Side-chain swaps in a minibinder against a gamma-glutamylcyclotransferase

The target was a gamma-glutamylcyclotransferase from Mucilaginibacter. The site was formed mainly by helices and loops, and was rich in aromatic and acidic side chains.

Target sequence: MEITNRFLFVYGTLLQPGNEFADYLNKHCKFINKGKVNGRLYDIGEYPGAVINNAEALFIHGGIFMMDEPEVILNIIDDYEGIGEAYDHPQEYTRELVNILTVNGAENCWMYLYNLPVSTYRQIISGDYMLYLNNAAK

Starting 70-residue minibinder: MKTEEEKEKQRAEVYEAFLEYLEKKGALSSAMARLAIRFLKQHPHLSFEEQFTRLTARADKLIGILRADQ

Modelled complex:
Amino acid sequence: MEITNRFLFVYGTLLQPGNEFADYLNKHCKFINKGKVNGRLYDIGEYPGAVINNAEALFIHGGIFMMDEPEVILNIIDDYEGIGEAYDHPQEYTRELVNILTVNGAENCWMYLYNLPVSTYRQIISGDYMLYLNNAAK
Amino acid sequence: MKTEEEKEKQRAEVYEAFLEYLEKKGALSSAMARLAIRFLKQHPHLSFEEQFTRLTARADKLIGILRADQ
Repeated sequence: MEITNRFLFVYGTLLQPGNEFADYLNKHCKFINKGKVNGRLYDIGEYPGAVINNAEALFIHGGIFMMDEPEVILNIIDDYEGIGEAYDHPQEYTRELVNILTVNGAENCWMYLYNLPVSTYRQIISGDYMLYLNNAAK
Repeated sequence: MKTEEEKEKQRAEVYEAFLEYLEKKGALSSAMARLAIRFLKQHPHLSFEEQFTRLTARADKLIGILRADQ
């Protein structure tokens, strides 16, 4: 594929204001819309992991960003997420194109999916990591 | 072969050394701390030296990219 998809769906720590990689995204991307995808969200410890499943009734919620230079931006975010030749396998995340639902229809977006077993982690039933952090802070 | 207790102690020691490293570089942040937590959970079998070396190399790369973007 010669054309790199410009859309990135973010559901985790990259949504947090003041996170320098979140700030990097906001500098180099335009927020497009809220989005969701069928699946389960887990608390991995200080960060979440998403496991998508089209048959799942629950949703993972996040935001869709349009990247100015997707190849450059994804290389940086891949590094932050521990994806690439420099990192041992199995890697904690994979990056996949995923069909994300919005109020304006569906959009194909890059998404970081958790790639290790989740059976020992707490499920975030709401699928909303920012809401989960607000509740944990209480 | 290290016990789970010994692995956890080593992770804590590398983590603290890494935070000190970041502080000396003026790069201490919650994002970099999370990078360390994540890396150390995934590489429990590495030695202290290997964990620290790989972690600092990764962090230096990312710090360099972010500073060049300023």

All structures and binding effects described here were inferred by computation, not observed in experiments.

In the starting model, the binder's second helix ran past target Phe21, Tyr47 and Glu81, while its third stretched from target Asp88, over Asp79, to Tyr24 and Lys27. Each variant carried one swap in the binder and was compared with the current lead, the best design up to that point.

Variant R38L was predicted to be strongly affinity-enhancing. Binder Arg38, in the second helix, had rested against target Tyr47, hydrogen-bonded to the Tyr80 backbone and formed a salt bridge with Glu81. Leucine instead nestled against target Glu81, Glu92 and Tyr93. Meanwhile, binder Arg34 left target Gln16 and Glu46 and took over the Tyr47 contact and the Tyr80 backbone bond. Probably one arginine sufficed for this polar role, leaving position 38 free for nonpolar packing. This variant became the current lead.

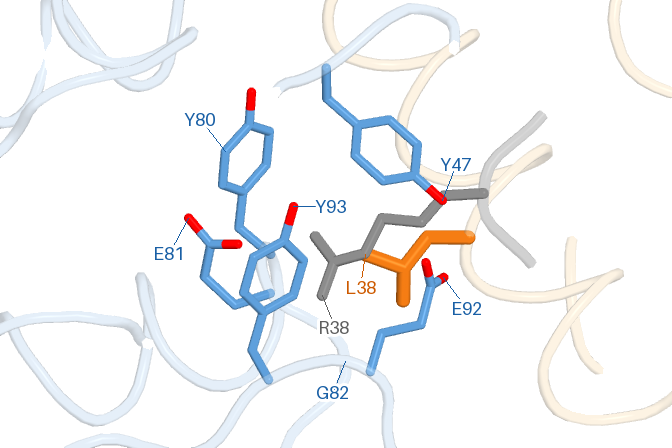
R38L, with the old side chain gray, the new one orange, and target residues including Tyr47, Tyr80, Glu81 and Tyr93 blue. Throughout, dashed lines are the polar contacts of just the one model drawn; only those that persist from model to model count as bonds in the text.

Introduced into the current lead, L66W produced a large loss in predicted binding. In the third helix, tryptophan touched the same target residues as leucine: Glu20, Phe21 and Tyr24. However, binder Ser29 and Ala31 lost target Glu20, and binder Met32 lost Phe21. The bulky ring may have displaced these neighbors, at a cost that new contacts elsewhere did not repay.

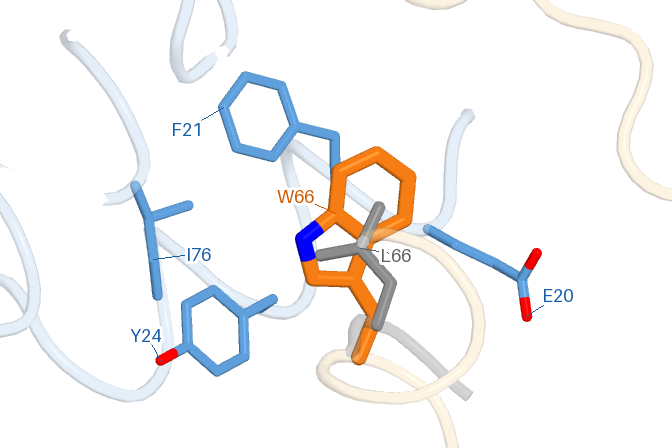
L66W beside target Glu20, Phe21, Tyr24 and Ile76.

Q42F seemed to leave computed affinity far lower. Binder Gln42, at the end of the second helix, had hydrogen-bonded to the backbone of target Gly82 and leaned on Tyr87. A phenylalanine side chain cannot make that bond, but the variant could not be placed reliably, so the explanation remained tentative.

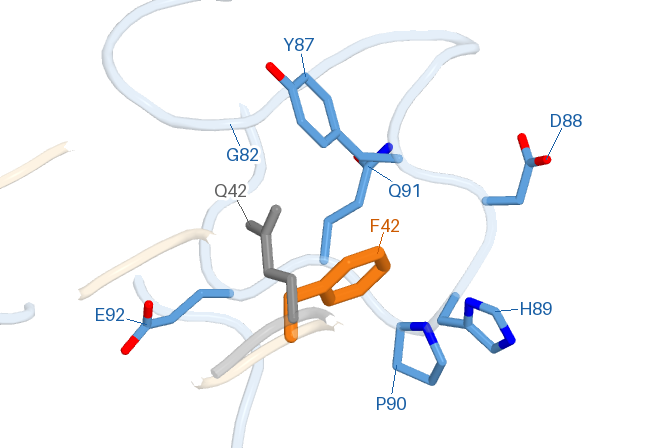
Q42F with target Gly82, Tyr87, Asp88 and neighboring residues.

For H43N, the affinity prediction pointed down. Binder His43, in the loop after the second helix, had lain against target Tyr87 and Asp88 and bonded to the Asp88 backbone. Asparagine only grazed those residues, and binder Arg54 lost its bond to the backbone of target Ala86. The smaller side chain apparently lacked the reach to hold this target loop.

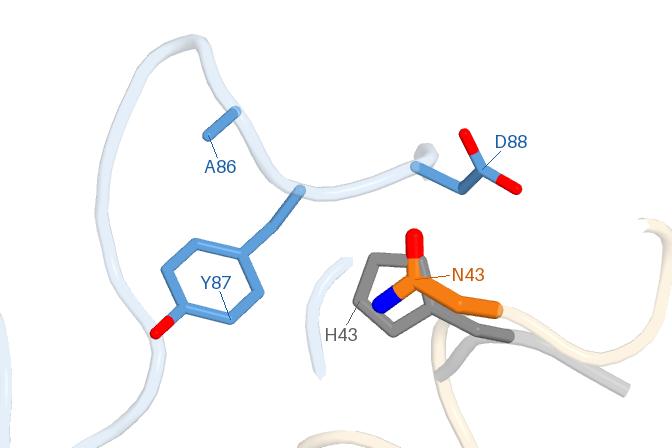
H43N near target Ala86, Tyr87 and Asp88.

Variant A36G was classed as affinity-enhancing in the prediction. Neither alanine nor glycine at this second-helix position made a lasting contact with the target, although binder Arg54 gained a salt bridge to target Asp88. Glycine usually destabilizes a helix, and the local contacts did not explain the gain; a small adjustment in helix packing was one possibility. The current lead now carried R38L+A36G.

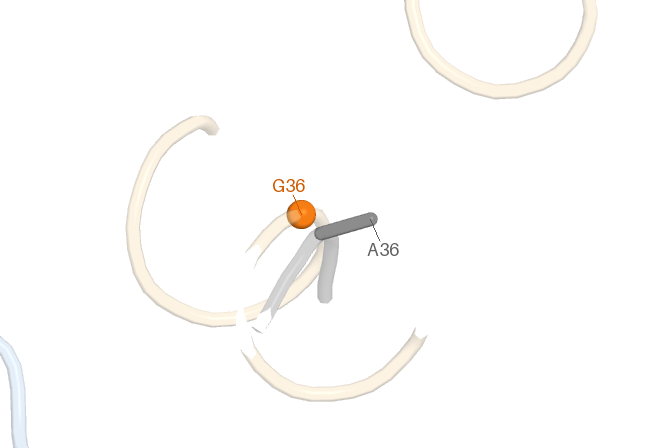
A36G, with no target residue close enough to be drawn.

Placed in that lead, A31V caused a large drop in modelled binding. Binder Ala31, early in the second helix, had sat against target Glu20 and Phe21. Valine kept Phe21 and reached target Thr13, Asn19 and Tyr80, but binder Ser29, Met32 and Arg34 each lost an interaction. The branched side chain probably wedged the helix out of position, so touching more of the target was no advantage.

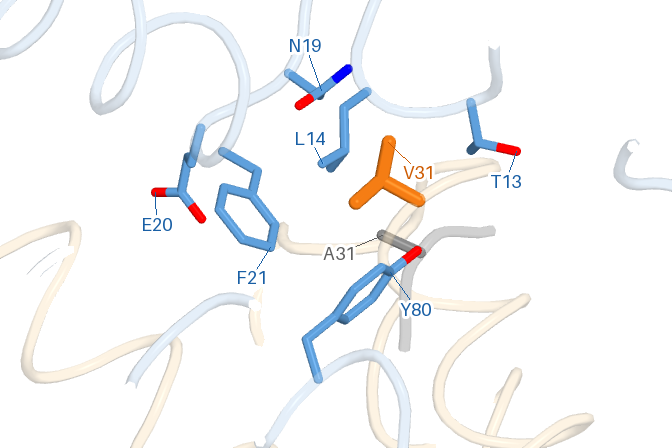
A31V among target Thr13, Asn19, Glu20, Phe21 and Tyr80.

It appeared that S29N left predicted affinity much lower. Binder Ser29, in the loop before the second helix, had hydrogen-bonded to target Glu20. Asparagine kept that bond and also pressed against Glu20, while binder Ala31 lost contact with it. Crowding was plausible, though so modest a rearrangement hardly explained the size of the loss.

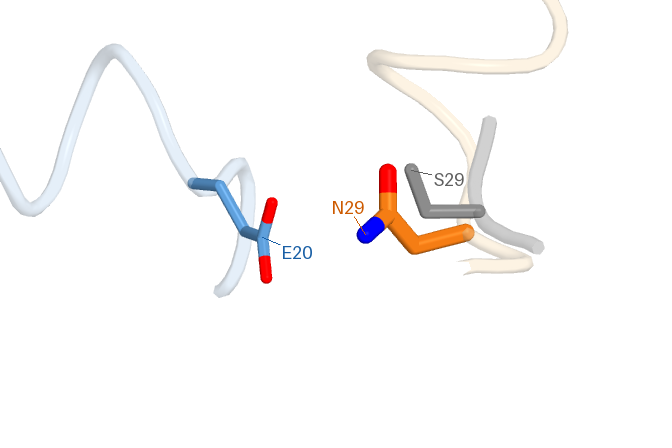
S29N next to target Glu20.

The calculation flagged Q70I as down in affinity. At the binder's C-terminus, both glutamine and isoleucine merely brushed target Lys27, so the contacts offered no explanation. Exposing a hydrophobic side chain at the chain end may have carried a cost.

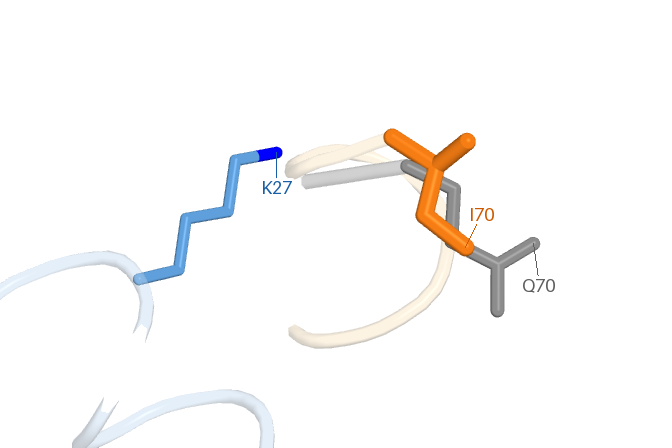
Q70I next to target Lys27.

Variant R58D was computed to be strongly affinity-lowering. From the third helix, binder Arg58 had formed a salt bridge with target Asp79 and lain along Ala86 and Tyr87. No dependable arrangement emerged for the variant, but a short, negative side chain would be expected to lose that packing and repel Asp79.

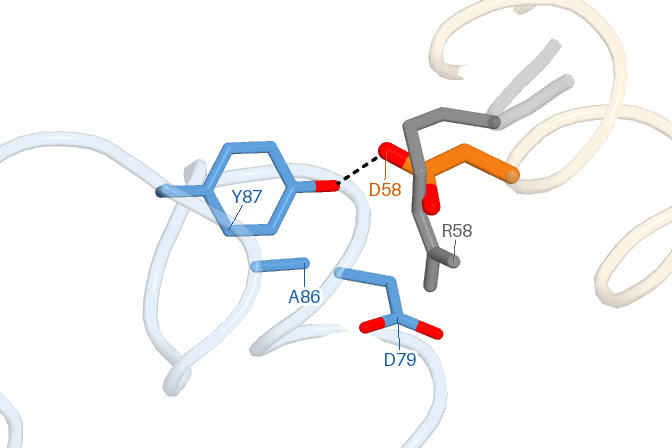
R58D with target Asp79, Ala86 and Tyr87.

Made in the current lead, R34I brought a large loss in expected binding. Binder Arg34, in the second helix, had contacted target Tyr47 and Tyr80, bonded to the Tyr80 backbone and paired with Glu81. Isoleucine offered only nonpolar contact with target Thr13 and Tyr47. With leucine at binder position 38, Arg34 was probably needed to satisfy the backbone carbonyl and the acid in this patch.

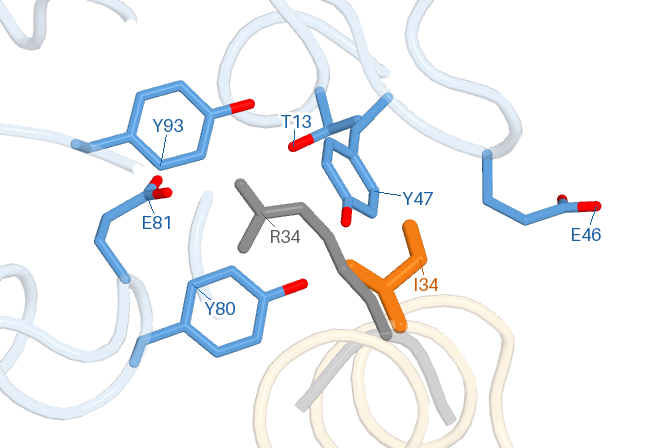
R34I among target Thr13, Tyr47, Tyr80 and Glu81.

By the prediction, L62F left affinity far lower. Binder Leu62, in the third helix, had fitted against target Phe21 and Asp79. Phenylalanine kept both and added Tyr80, yet binder Met32 lost target Phe21, binder Arg34 lost its Tyr80 backbone bond, and binder Phe39 lost target Tyr87. The ring seemed to make room for itself at the expense of the second helix.

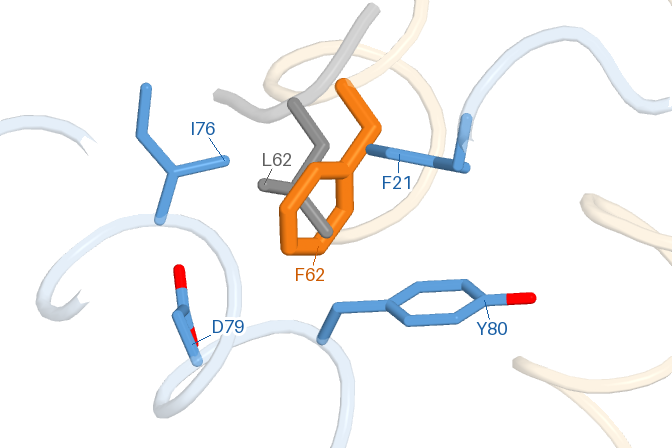
L62F beside target Phe21, Ile76, Asp79 and Tyr80.

With H43D, computed affinity went down. The packing and backbone bond of binder His43 disappeared, and the new carboxylate sat close to target Asp88. Repulsion likely contributed, but since neutral asparagine had also fared worse, losing the histidine's fit against the target loop was the simpler shared explanation.

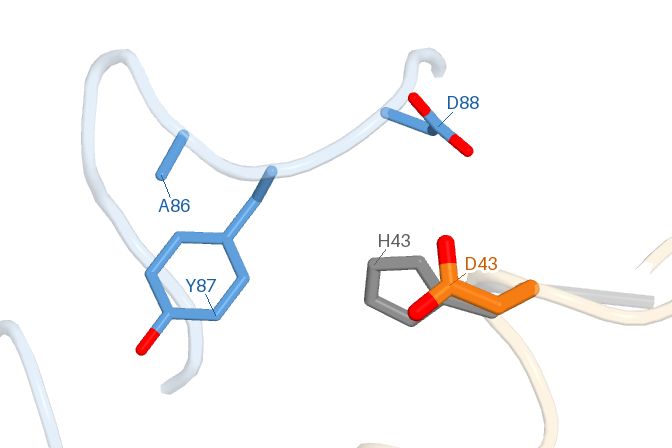
H43D near target Ala86, Tyr87 and Asp88.

Variant D69S came out as affinity-lowering in the model. Binder Asp69, at the end of the third helix, had touched target Tyr24, Lys27 and His28, with a salt bridge to Lys27 and a hydrogen bond to His28. Serine retained only the Tyr24 contact and a bond from its own backbone to Lys27, and binder Arg54 lost its pairing with target Asp88. This basic corner of an acidic site appeared to favor a carboxylate.

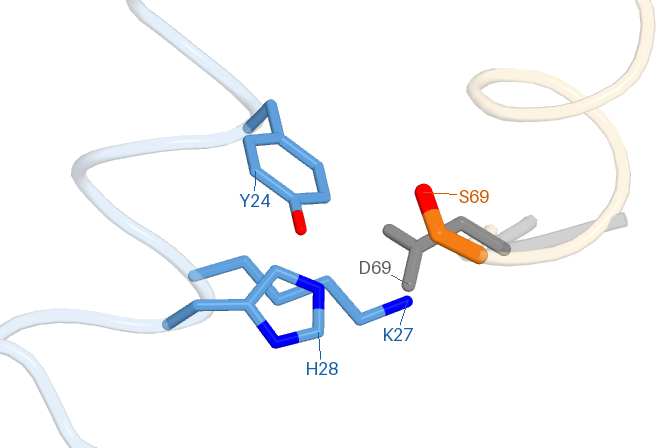
D69S with target Tyr24, Lys27 and His28.

Introduced into the current lead, L62I sharply reduced predicted binding. Isoleucine kept leucine's contact with target Phe21 but lost Asp79, and the salt bridges from binder Lys61 and Arg54 to target Asp79 and Asp88, respectively, also went. Isoleucine matches leucine in size but branches nearer the backbone. Together with L62F, this suggested that the position required a particular shape as well as hydrophobicity.

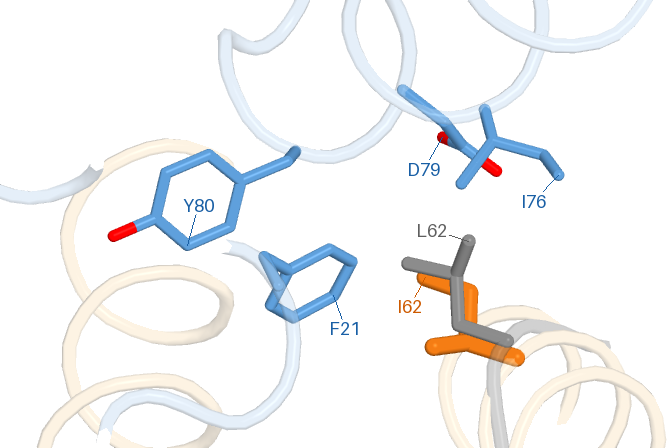
L62I beside target Phe21, Ile76, Asp79 and Tyr80.

A31Y seemed to leave modelled affinity much lower. Alanine had tucked against target Glu20 and Phe21, whereas the tyrosine variant gave no trustworthy placement from which to read contacts. Taken with the valine result, this pointed to a space too tight for much more than a methyl group.

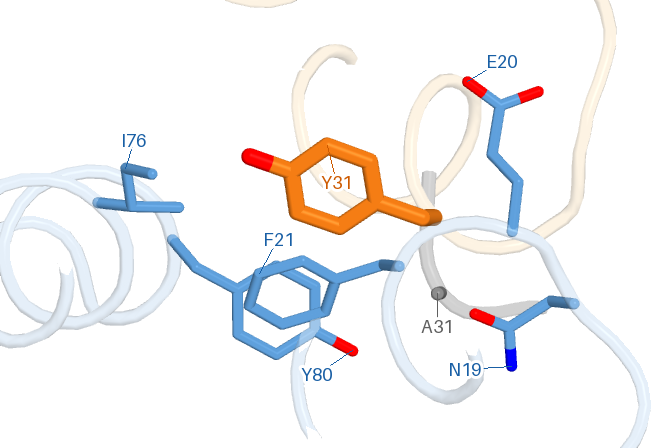
A31Y among target Asn19, Glu20, Phe21 and Tyr80.

For L66M, the predicted affinity was steeply down. Methionine met target Glu20, Phe21 and Tyr24 just as leucine had, and no other contact changed, leaving the loss unexplained. Since tryptophan had also done poorly, compact leucine may simply have matched this aromatic surface better than a larger or more flexible side chain.

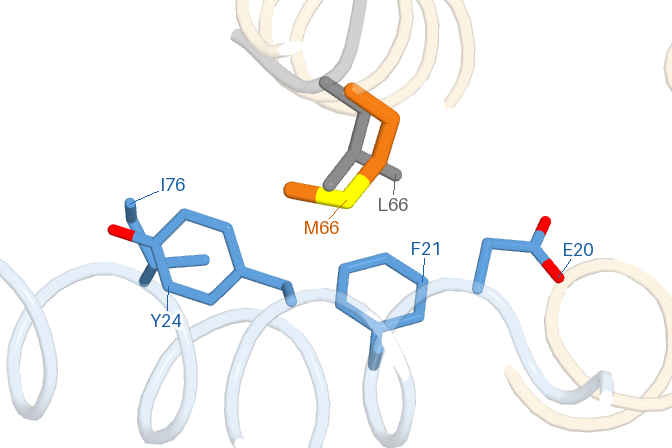
L66M beside target Glu20, Phe21, Tyr24 and Ile76.

Variant L38R, which restored the starting residue, was predicted to be strongly affinity-lowering. Arginine gave up leucine's contacts with target Glu92 and Tyr93 and reclaimed the Tyr80 backbone bond and the Glu81 salt bridge, both of which binder Arg34 lost. This supported the idea that the two arginines competed for the same partners, and leucine remained preferable with binder Gly36 present.

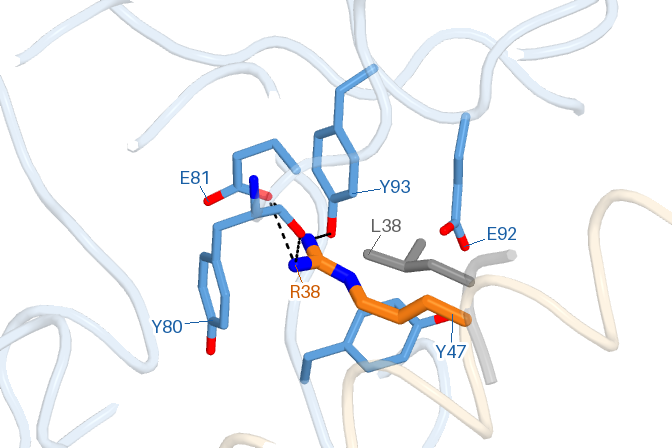
L38R among target Tyr47, Tyr80, Glu81, Glu92 and Tyr93.

The best design overall was R38L+A36G. It was predicted to bind far better than the starting design, and its interface was modelled with confidence.

Final sequence: MKTEEEKEKQRAEVYEAFLEYLEKKGALSSAMARLGILFLKQHPHLSFEEQFTRLTARADKLIGILRADQ

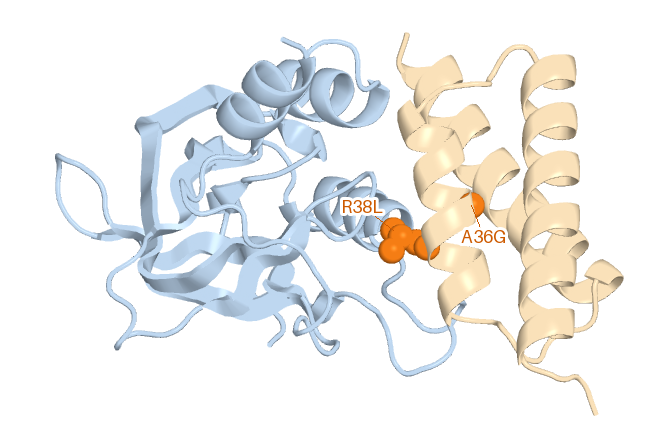
The whole final complex, with the target pale blue, the binder pale orange and the changes R38L+A36G marked as orange spheres.

The predictions favored a binder that laid two helices across this site, with closely fitted nonpolar side chains on the aromatics and complementary charges around them. In the binder's second helix, that meant leucine at 38 against target Tyr47, Glu81, Glu92 and Tyr93, with arginine at 34 serving the Tyr80 backbone and Glu81. Glycine was preferred at 36, apparently for indirect reasons. Around target Glu20 and Phe21, the models favored small residues at binder positions 29 and 31, serine and alanine, and leucine at 62 and 66. The target stretch from Asp79 to Asp88 was best met by binder Arg58 for charge and by Gln42 and His43 for backbone hydrogen bonds, while target Lys27 and His28 suited binder Asp69.

The predictions argued against extra bulk or altered branching near target Phe21, acidic side chains facing target Asp79 or Asp88, a competing arginine at binder position 38, and the hydrophobic replacements tried at 34, 42 and 70. Several swaps that touched more of the target still lowered predicted affinity, so a new contact had to be weighed against what its neighbors lost.